Client: The target is a GA-like domain-containing protein from Gallibacterium anatis: VETPKTDAEKAAEELVKAAETAEEKAQEALDKANEDSSITPEEKAAIEKANEDVKKAKEKAAEAVDDLPASDVKDSLKDRVDEVNP

The starting design is a 92-residue minibinder: MSFNEQLIVRKLGRFLRRYPAKSRKGMNEARIAFAKEVMRMRESDEELKKIVIERIREIIREYGLTGVSDKEIDEIADEIVEVVRKWRRANQ

Backbone model:
Amino acid sequence: VETPKTDAEKAAEELVKAAETAEEKAQEALDKANEDSSITPEEKAAIEKANEDVKKAKEKAAEAVDDLPASDVKDSLKDRVDEVNP
Amino acid sequence: MSFNEQLIVRKLGRFLRRYPAKSRKGMNEARIAFAKEVMRMRESDEELKKIVIERIREIIREYGLTGVSDKEIDEIADEIVEVVRKWRRANQ
């Protein structure tokens, strides 16, 4: 029988996934702007919002991970959240 | 960090996240350094791609990524080189 993740570890992992998804959306905003040779004010605003969303999601995930008891899961989640580029 | 550097950082991040890694500690800084280096290169498209592939392999080795094929490395290198090529054309 395996040792499943705790509810706290699952919740922290969902926040880490949300931060990683926010990074994906920031990439999409950059890709869209890159389709043109110049960046419109609307595209610039979208990129800035996406980057801010990454920052907020990273902070929230980091708080949840820091609150976890020491474990291999905590260490893995900490590495994942540290990799997120705010 | 410039628009193009941000684009490269995030494209490489999406790629690296597909694979298990031994450690991701310091990978964010490695991605930034990679993007800055690539954007400073003046080599031809062919030479640029070779260098990009070499640097990606170095990152894969350093962080212990597994399951990465040469085809997948070639594909991400093409994406990164195209970022550079597009902006070189736009700046003529």

How does it sit?

Consultant: The structures and binding changes all come from computation, with nothing measured at the bench. The binder's first helix lays Phe3, Gln6 and Leu7 around target Leu30, while its Arg10, Lys11 and Arg17 pair with target acids Glu23 and Asp31. The following loop and second helix meet target Glu83 and Asn85, and the fourth helix reaches target Asn34.

Client: What about methionine in place of Lys11 and glutamine in place of Arg14, in the binder's first helix?

Consultant: That is predicted to be neutral. Methionine gives up the salt bridge to target Asp31, and glutamine rests against target Gln27 without arginine's hydrogen bond. Those polar links seem dispensable here. The starting design remains the parent sequence, which each variant builds on until one improves on it.

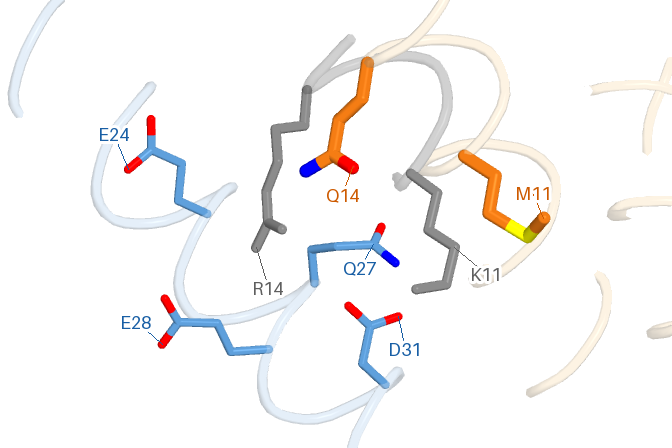
Met11 and Gln14 near target Glu24, Gln27, Glu28 and Asp31, with old side chains gray, new ones orange and target residues blue. Throughout, dashed lines are the polar contacts of just the one model drawn; the text goes by what most predictions agree on, which may be fewer bonds.

Client: Glutamine in place of Phe3, with alanine in place of Arg31 in the second helix?

Consultant: This variant is predicted to weaken binding. Phenylalanine covers a patch including target Leu30, Ile39 and Ile47, and arginine pairs with target Glu23. Without them the model cannot place the binder reliably, and either loss could be responsible.

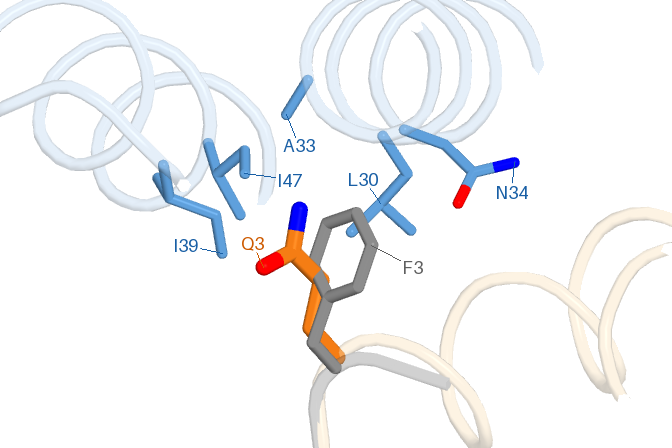
Gln3, with the variant laid onto the parent's pose, near target Leu30, Ala33, Asn34, Ile39 and Ile47.

Client: Glutamate in place of Arg24, in the loop?

Consultant: It is predicted to be harmful. Arginine lies against target Glu83, so an acid here plausibly meets repulsion, though the variant's placement is too uncertain to show that.

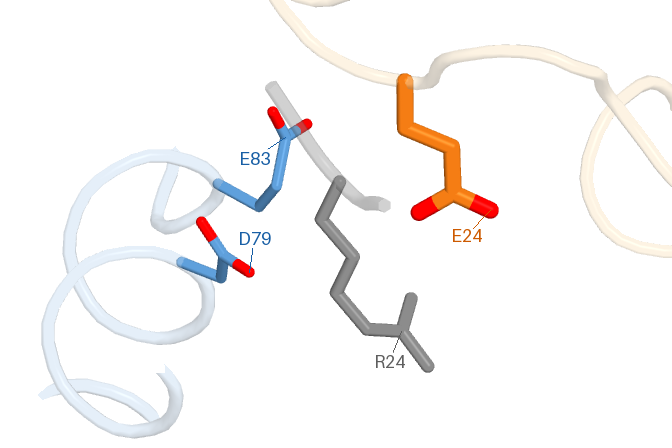
Glutamate in place of Arg24, near target Asp79 and Glu83.

Client: Leucine in place of Arg10, in the first helix?

Consultant: That is predicted to strengthen binding greatly, and it becomes the parent sequence. Arginine pairs with target Glu23 and hydrogen-bonds to target Asn51 and Asn85, whereas leucine simply nestles against target Glu23 and Gln27. Burying a charge is costly, so a compact nonpolar side chain may suit this spot better. Binder Phe3 also trades target Ala33 and Asn34 for Lys44.

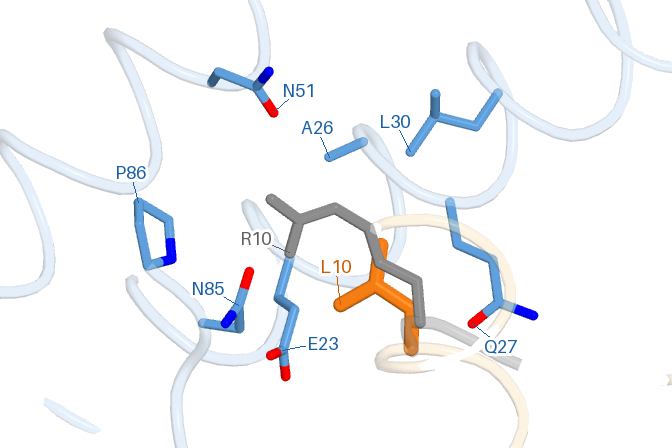
Leucine in place of Arg10, among target Glu23, Ala26, Gln27, Leu30, Asn51 and Asn85.

Client: Methionine in place of Gln6, and histidine in place of Asn28 in the second helix?

Consultant: By the model, this is much less likely to bind, and no dependable arrangement emerges. Methionine cannot reproduce glutamine's hydrogen bond to target Asn51, while histidine adds bulk where asparagine only grazes target Asp82 through Asn85. Either could matter.

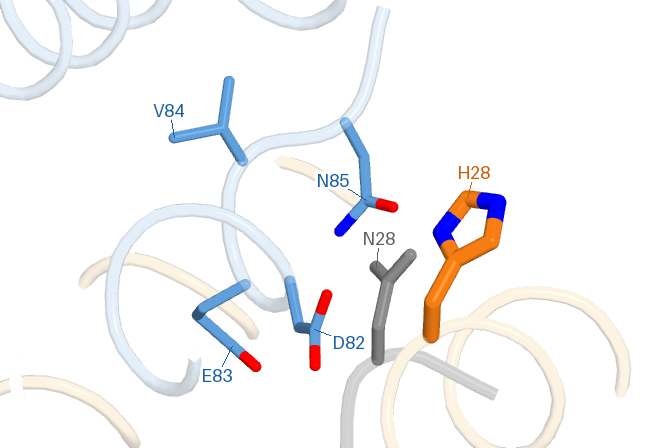
Histidine in place of Asn28, beside target Asp82, Glu83, Val84 and Asn85.

Client: Arginine in place of Phe3 and tryptophan in place of Asn4?

Consultant: The pair is predicted to be deleterious. Both new residues reach target Asn34, but arginine keeps only Ile39 from phenylalanine's target contacts, losing Leu30, Lys44 and Ile47. Its new hydrogen bond probably cannot repay that lost packing.

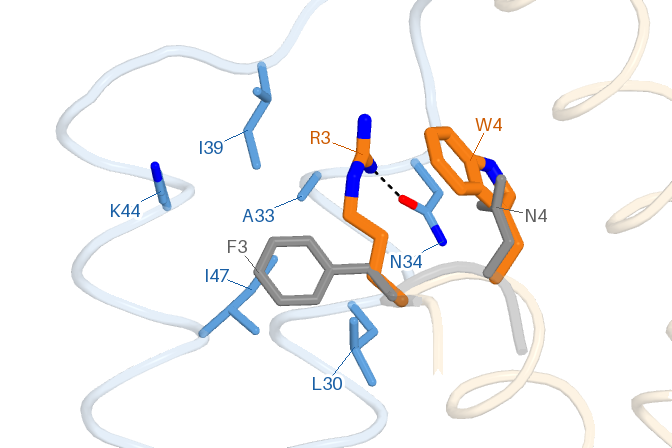
Arg3 and Trp4 near target Leu30, Asn34, Ile39, Lys44 and Ile47.

Client: Lysine in place of Arg24, with valine in place of Ile32 in the second helix?

Consultant: Together they are predicted to weaken binding sharply, leaving the binder's position unresolved. The original residues only brush target Glu83 and Asn85, respectively, so the contacts don't explain why such conservative edits cost so much.

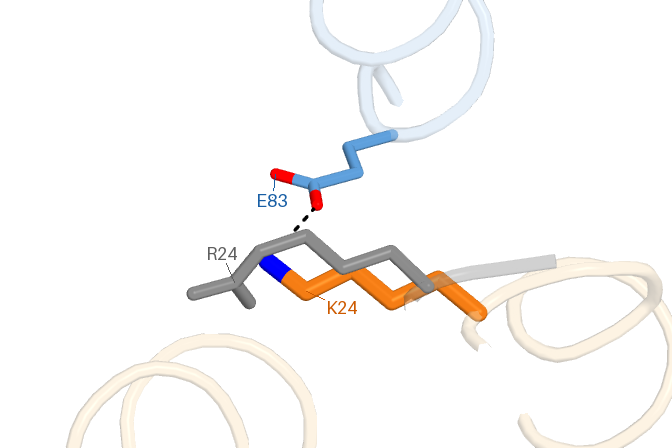
Lysine in place of Arg24, beside target Glu83.

Client: Histidine in place of Leu7 and arginine in place of Lys11?

Consultant: This is predicted to be beneficial, and both edits join the parent sequence. Histidine still lies against target Leu30 and Asn34 and adds a hydrogen bond to target Asp31, with which arginine keeps the salt bridge. A polar ring seems suited to this border between greasy and charged surface. Elsewhere, binder Trp87 gains contact with target Ala33 and Asn34.

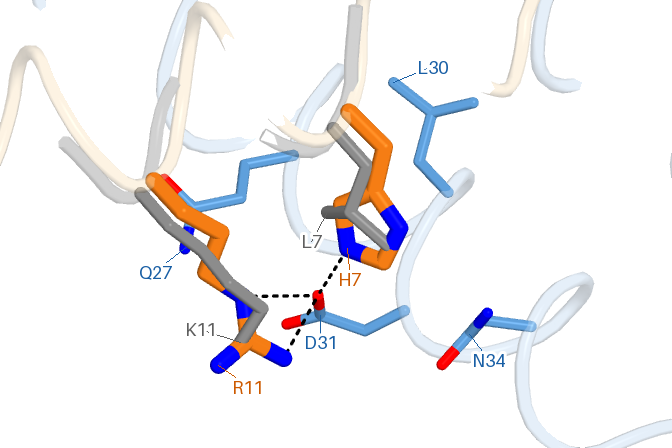
His7 and Arg11 facing target Gln27, Leu30, Asp31 and Asn34.

Client: Tryptophan in place of His7 and arginine in place of Asn28?

Consultant: That is predicted to be harmful. Tryptophan keeps the hydrogen bond to target Asp31 but leaves target Asn34, and binder Arg11 loses its salt bridge. The new arginine still bonds to target Asn85, yet sits near target Lys58, where like charges may repel.

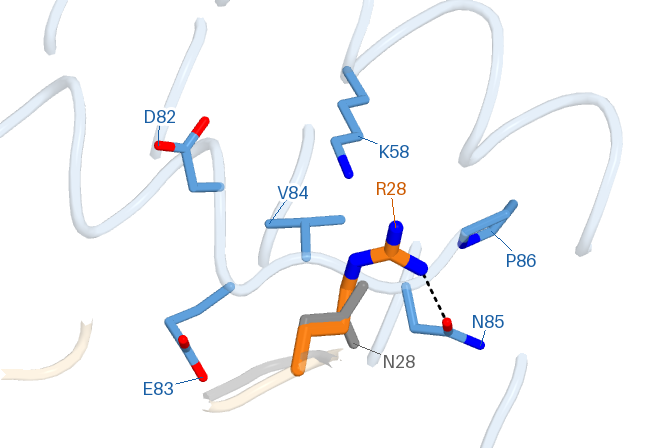
Arginine in place of Asn28, near target Lys58, Glu83 and Asn85.

Client: Isoleucine in place of both Leu10 and Arg24?

Consultant: The combination is predicted to be harmless, with no gain, so the parent sequence stays. Binder Ile10 loses leucine's contact with target Ala26, while Ile24 exchanges a salt bridge for packing against target Asp79 and Glu83. A loss and a gain may cancel, or neither may matter much.

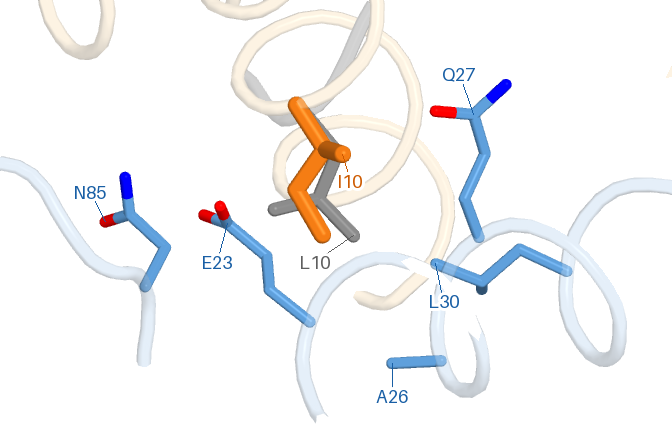
Isoleucine in place of Leu10, near target Glu23, Ala26, Gln27, Leu30 and Asn85.

Client: And leucine in place of His7, alone?

Consultant: This reversal is predicted to weaken binding. Leucine touches target Leu30, Asp31 and Asn34, but its side chain cannot hydrogen-bond to the aspartate. Being a lone edit, it shows that the model prefers histidine itself, probably for that bond.

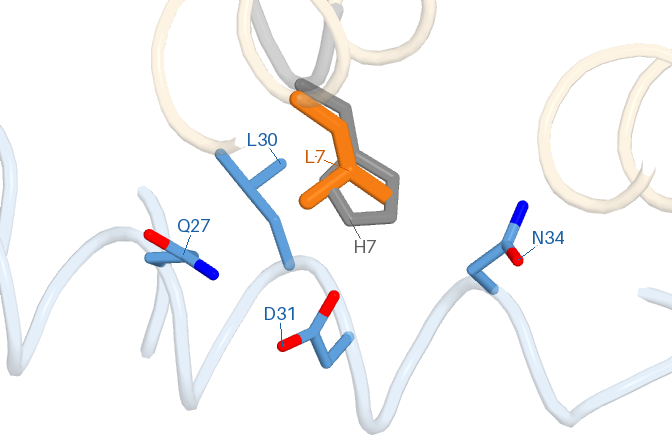
Leucine in place of His7, near target Gln27, Leu30, Asp31 and Asn34.

Client: Histidine in place of Asn4 and isoleucine in place of Arg24?

Consultant: The model finds this more likely to bind, and both edits are carried forward. Histidine only skims target Ile39. Isoleucine lies along target Asp79, Arg80 and Glu83, and the backbone of binder Gly26, Met27 and Asn28 now hydrogen-bonds to that glutamate. Isoleucine may help seat the loop, although its share cannot be separated from histidine's.

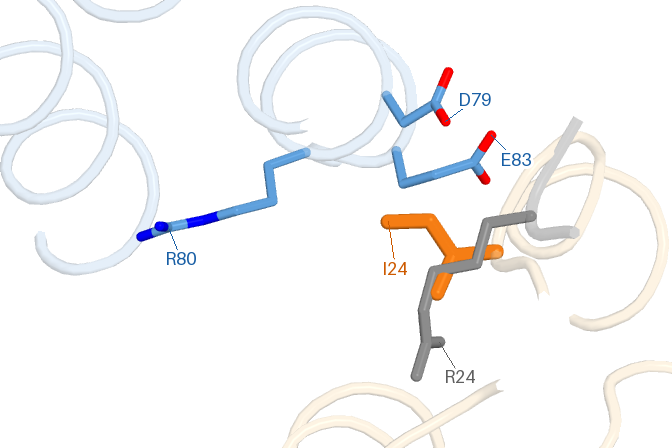
Isoleucine in place of Arg24, beside target Asp79, Arg80 and Glu83.

Client: Asparagine in place of Gln6, with serine in place of Lys25 in the loop?

Consultant: They are predicted to be deleterious. Asparagine retains target Leu30 and Asn51 and adds a bond to target Asn85, but binder Asn28 loses its own bond there. Serine drops lysine's faint contact with target Glu83, and binder Gly26 lets go too. The new bond may come at the expense of existing ones.

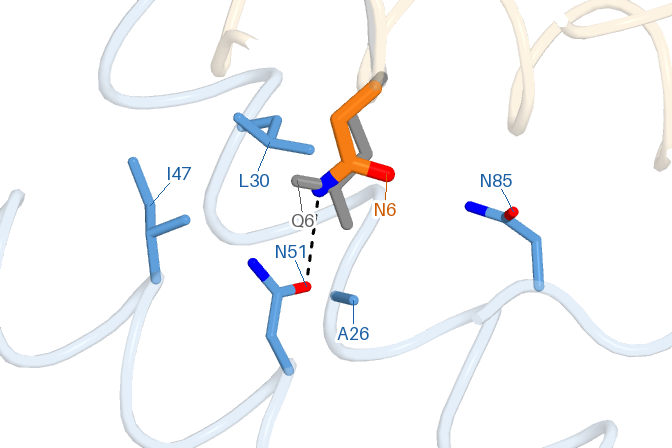
Asparagine in place of Gln6, near target Leu30, Asn51 and Asn85.

Client: Methionine in place of His7, and glycine in place of Ala90 in the fourth helix?

Consultant: This variant is predicted to be very harmful. Methionine preserves the packing but lacks the hydrogen bond to target Asp31, as leucine does. Glycine loses alanine's contact with target Ser37 and may also loosen the helix.

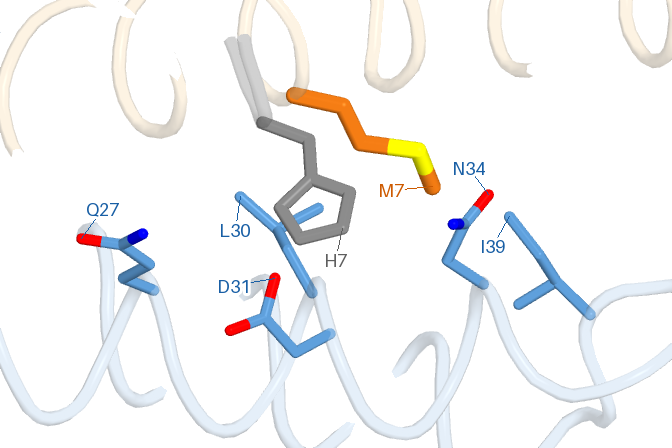
Methionine in place of His7, near target Leu30, Asp31 and Asn34.

Client: Lysine in place of Arg11 and leucine in place of Ile24?

Consultant: Binding is predicted to weaken. Lysine still pairs with target Asp31. Leucine misses target Arg80, however, and the backbone bonds from binder Gly26 and Met27 to target Glu83 disappear. Side-chain shape may matter in the loop, though lysine could contribute too.

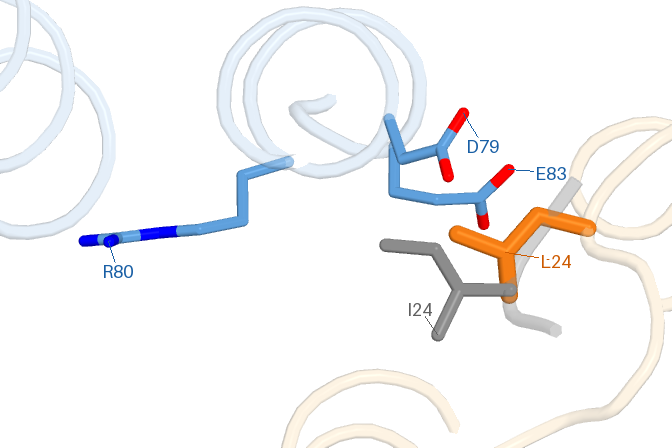
Leucine in place of Ile24, beside target Asp79, Arg80 and Glu83.

Client: Tyrosine in place of Leu10 and arginine in place of Ile24?

Consultant: That is less likely to bind, by the model. Tyrosine extends its reach to target Leu30 and Asn85, while arginine loses target Asp79 and Arg80, and the same backbone bonds vanish. A looser loop or an oversized ring could be the cause.

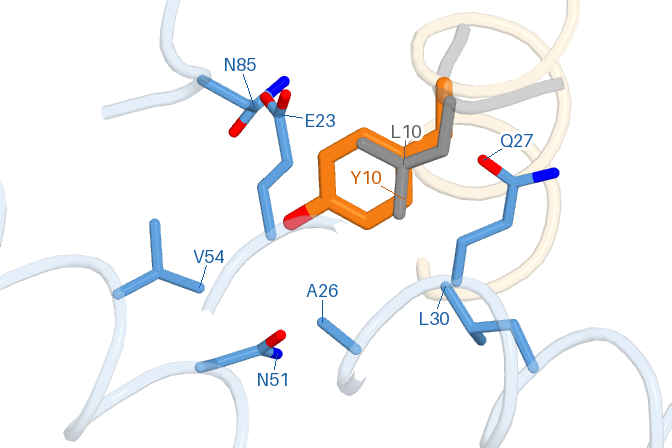
Tyrosine in place of Leu10, among target Glu23, Ala26, Gln27, Leu30 and Asn85.

Client: Arginine in place of Gly26 and lysine in place of Met27, where the loop enters the second helix?

Consultant: These are predicted to be deleterious. Neither positive side chain forms a salt bridge with target Glu83, and binder residues 26 to 28 all lose their backbone bonds to it. Glycine may permit a turn that larger residues resist.

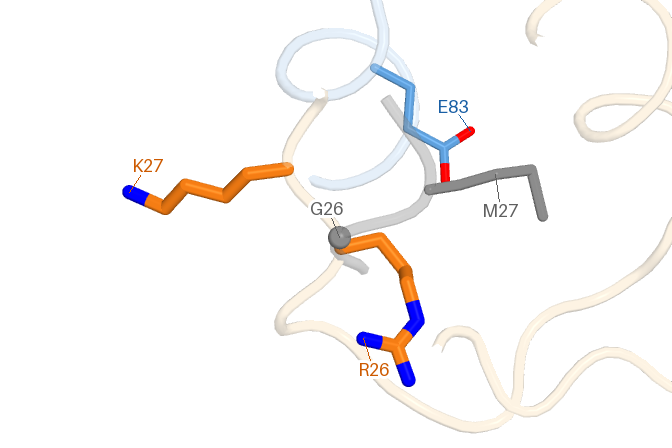
Arg26 and Lys27 near target Glu83.

Client: Asparagine in place of both Arg14 in the first helix and Lys86 in the fourth?

Consultant: The pair is predicted to be helpful and enters the parent sequence. Where arginine hardly reaches target Gln27, asparagine hydrogen-bonds to it and touches target Glu24. Binder Asn86 trades a salt bridge with target Glu35 for a hydrogen bond to target Asn34. Short amides may fit these sites better, but neither edit is isolated.

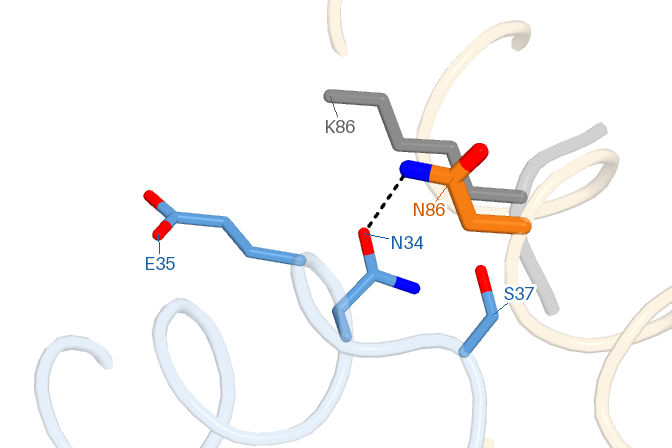
Asparagine in place of Lys86, near target Asn34, Glu35 and Ser37.

Client: Lysine in place of both Arg11 and Asn86?

Consultant: This is predicted to weaken binding. Binder Lys11 keeps arginine's contacts with target Gln27 and Asp31, but target Asn34 loses its hydrogen bonds to binder position 86 and the backbone of binder Val83. That points tentatively to the fourth helix.

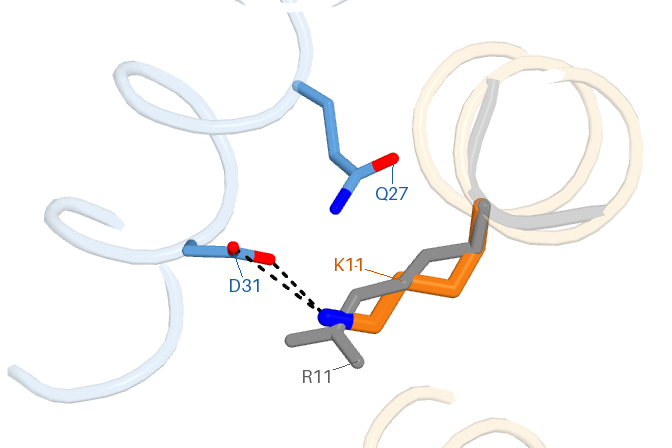
Lysine in place of Arg11, near target Gln27 and Asp31.

Client: Which design comes out best overall?

Consultant: The one carrying His4, His7, Leu10, Arg11, Asn14, Ile24 and Asn86. It has a confidently modelled interface and is predicted to be far more likely to bind than the start: MSFHEQHIVLRLGNFLRRYPAKSIKGMNEARIAFAKEVMRMRESDEELKKIVIERIREIIREYGLTGVSDKEIDEIADEIVEVVRNWRRANQ

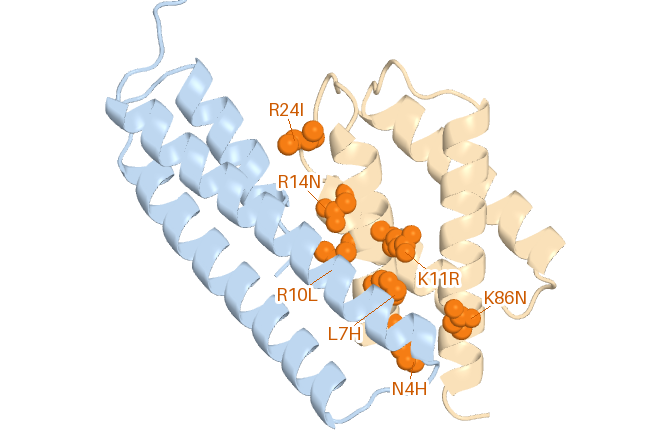
The final complex, with the target pale blue, the binder pale orange and side chains that differ from the start as orange spheres.

Client: So what does this target want from a binder?

Consultant: The predictions favor a first helix with nonpolar Phe3 over target Leu30, Ile39 and Ile47, and compact Leu10 against target Ala26 and Gln27. Polar partners accompany them: binder Gln6 for target Asn51, His7 and Arg11 for target Asp31, and Asn14 for target Gln27. Lone edits support Leu10 and His7; the other preferences rest on pairs.

Beyond that helix, they favor binder Ile24 and Gly26, with the nearby backbone holding target Glu83, Arg31 paired with target Glu23, and short amides at binder 28 and 86 for target Asn85 and Asn34. They argue against arginine at binder position 10, an acid at 24 and purely nonpolar residues at 7, and less certainly against polar residues at 3, bulk at 26 or 28, and glycine at 90. Although this surface is acidic, the model often prefers close fit and well-placed hydrogen bonds to extra positive charge.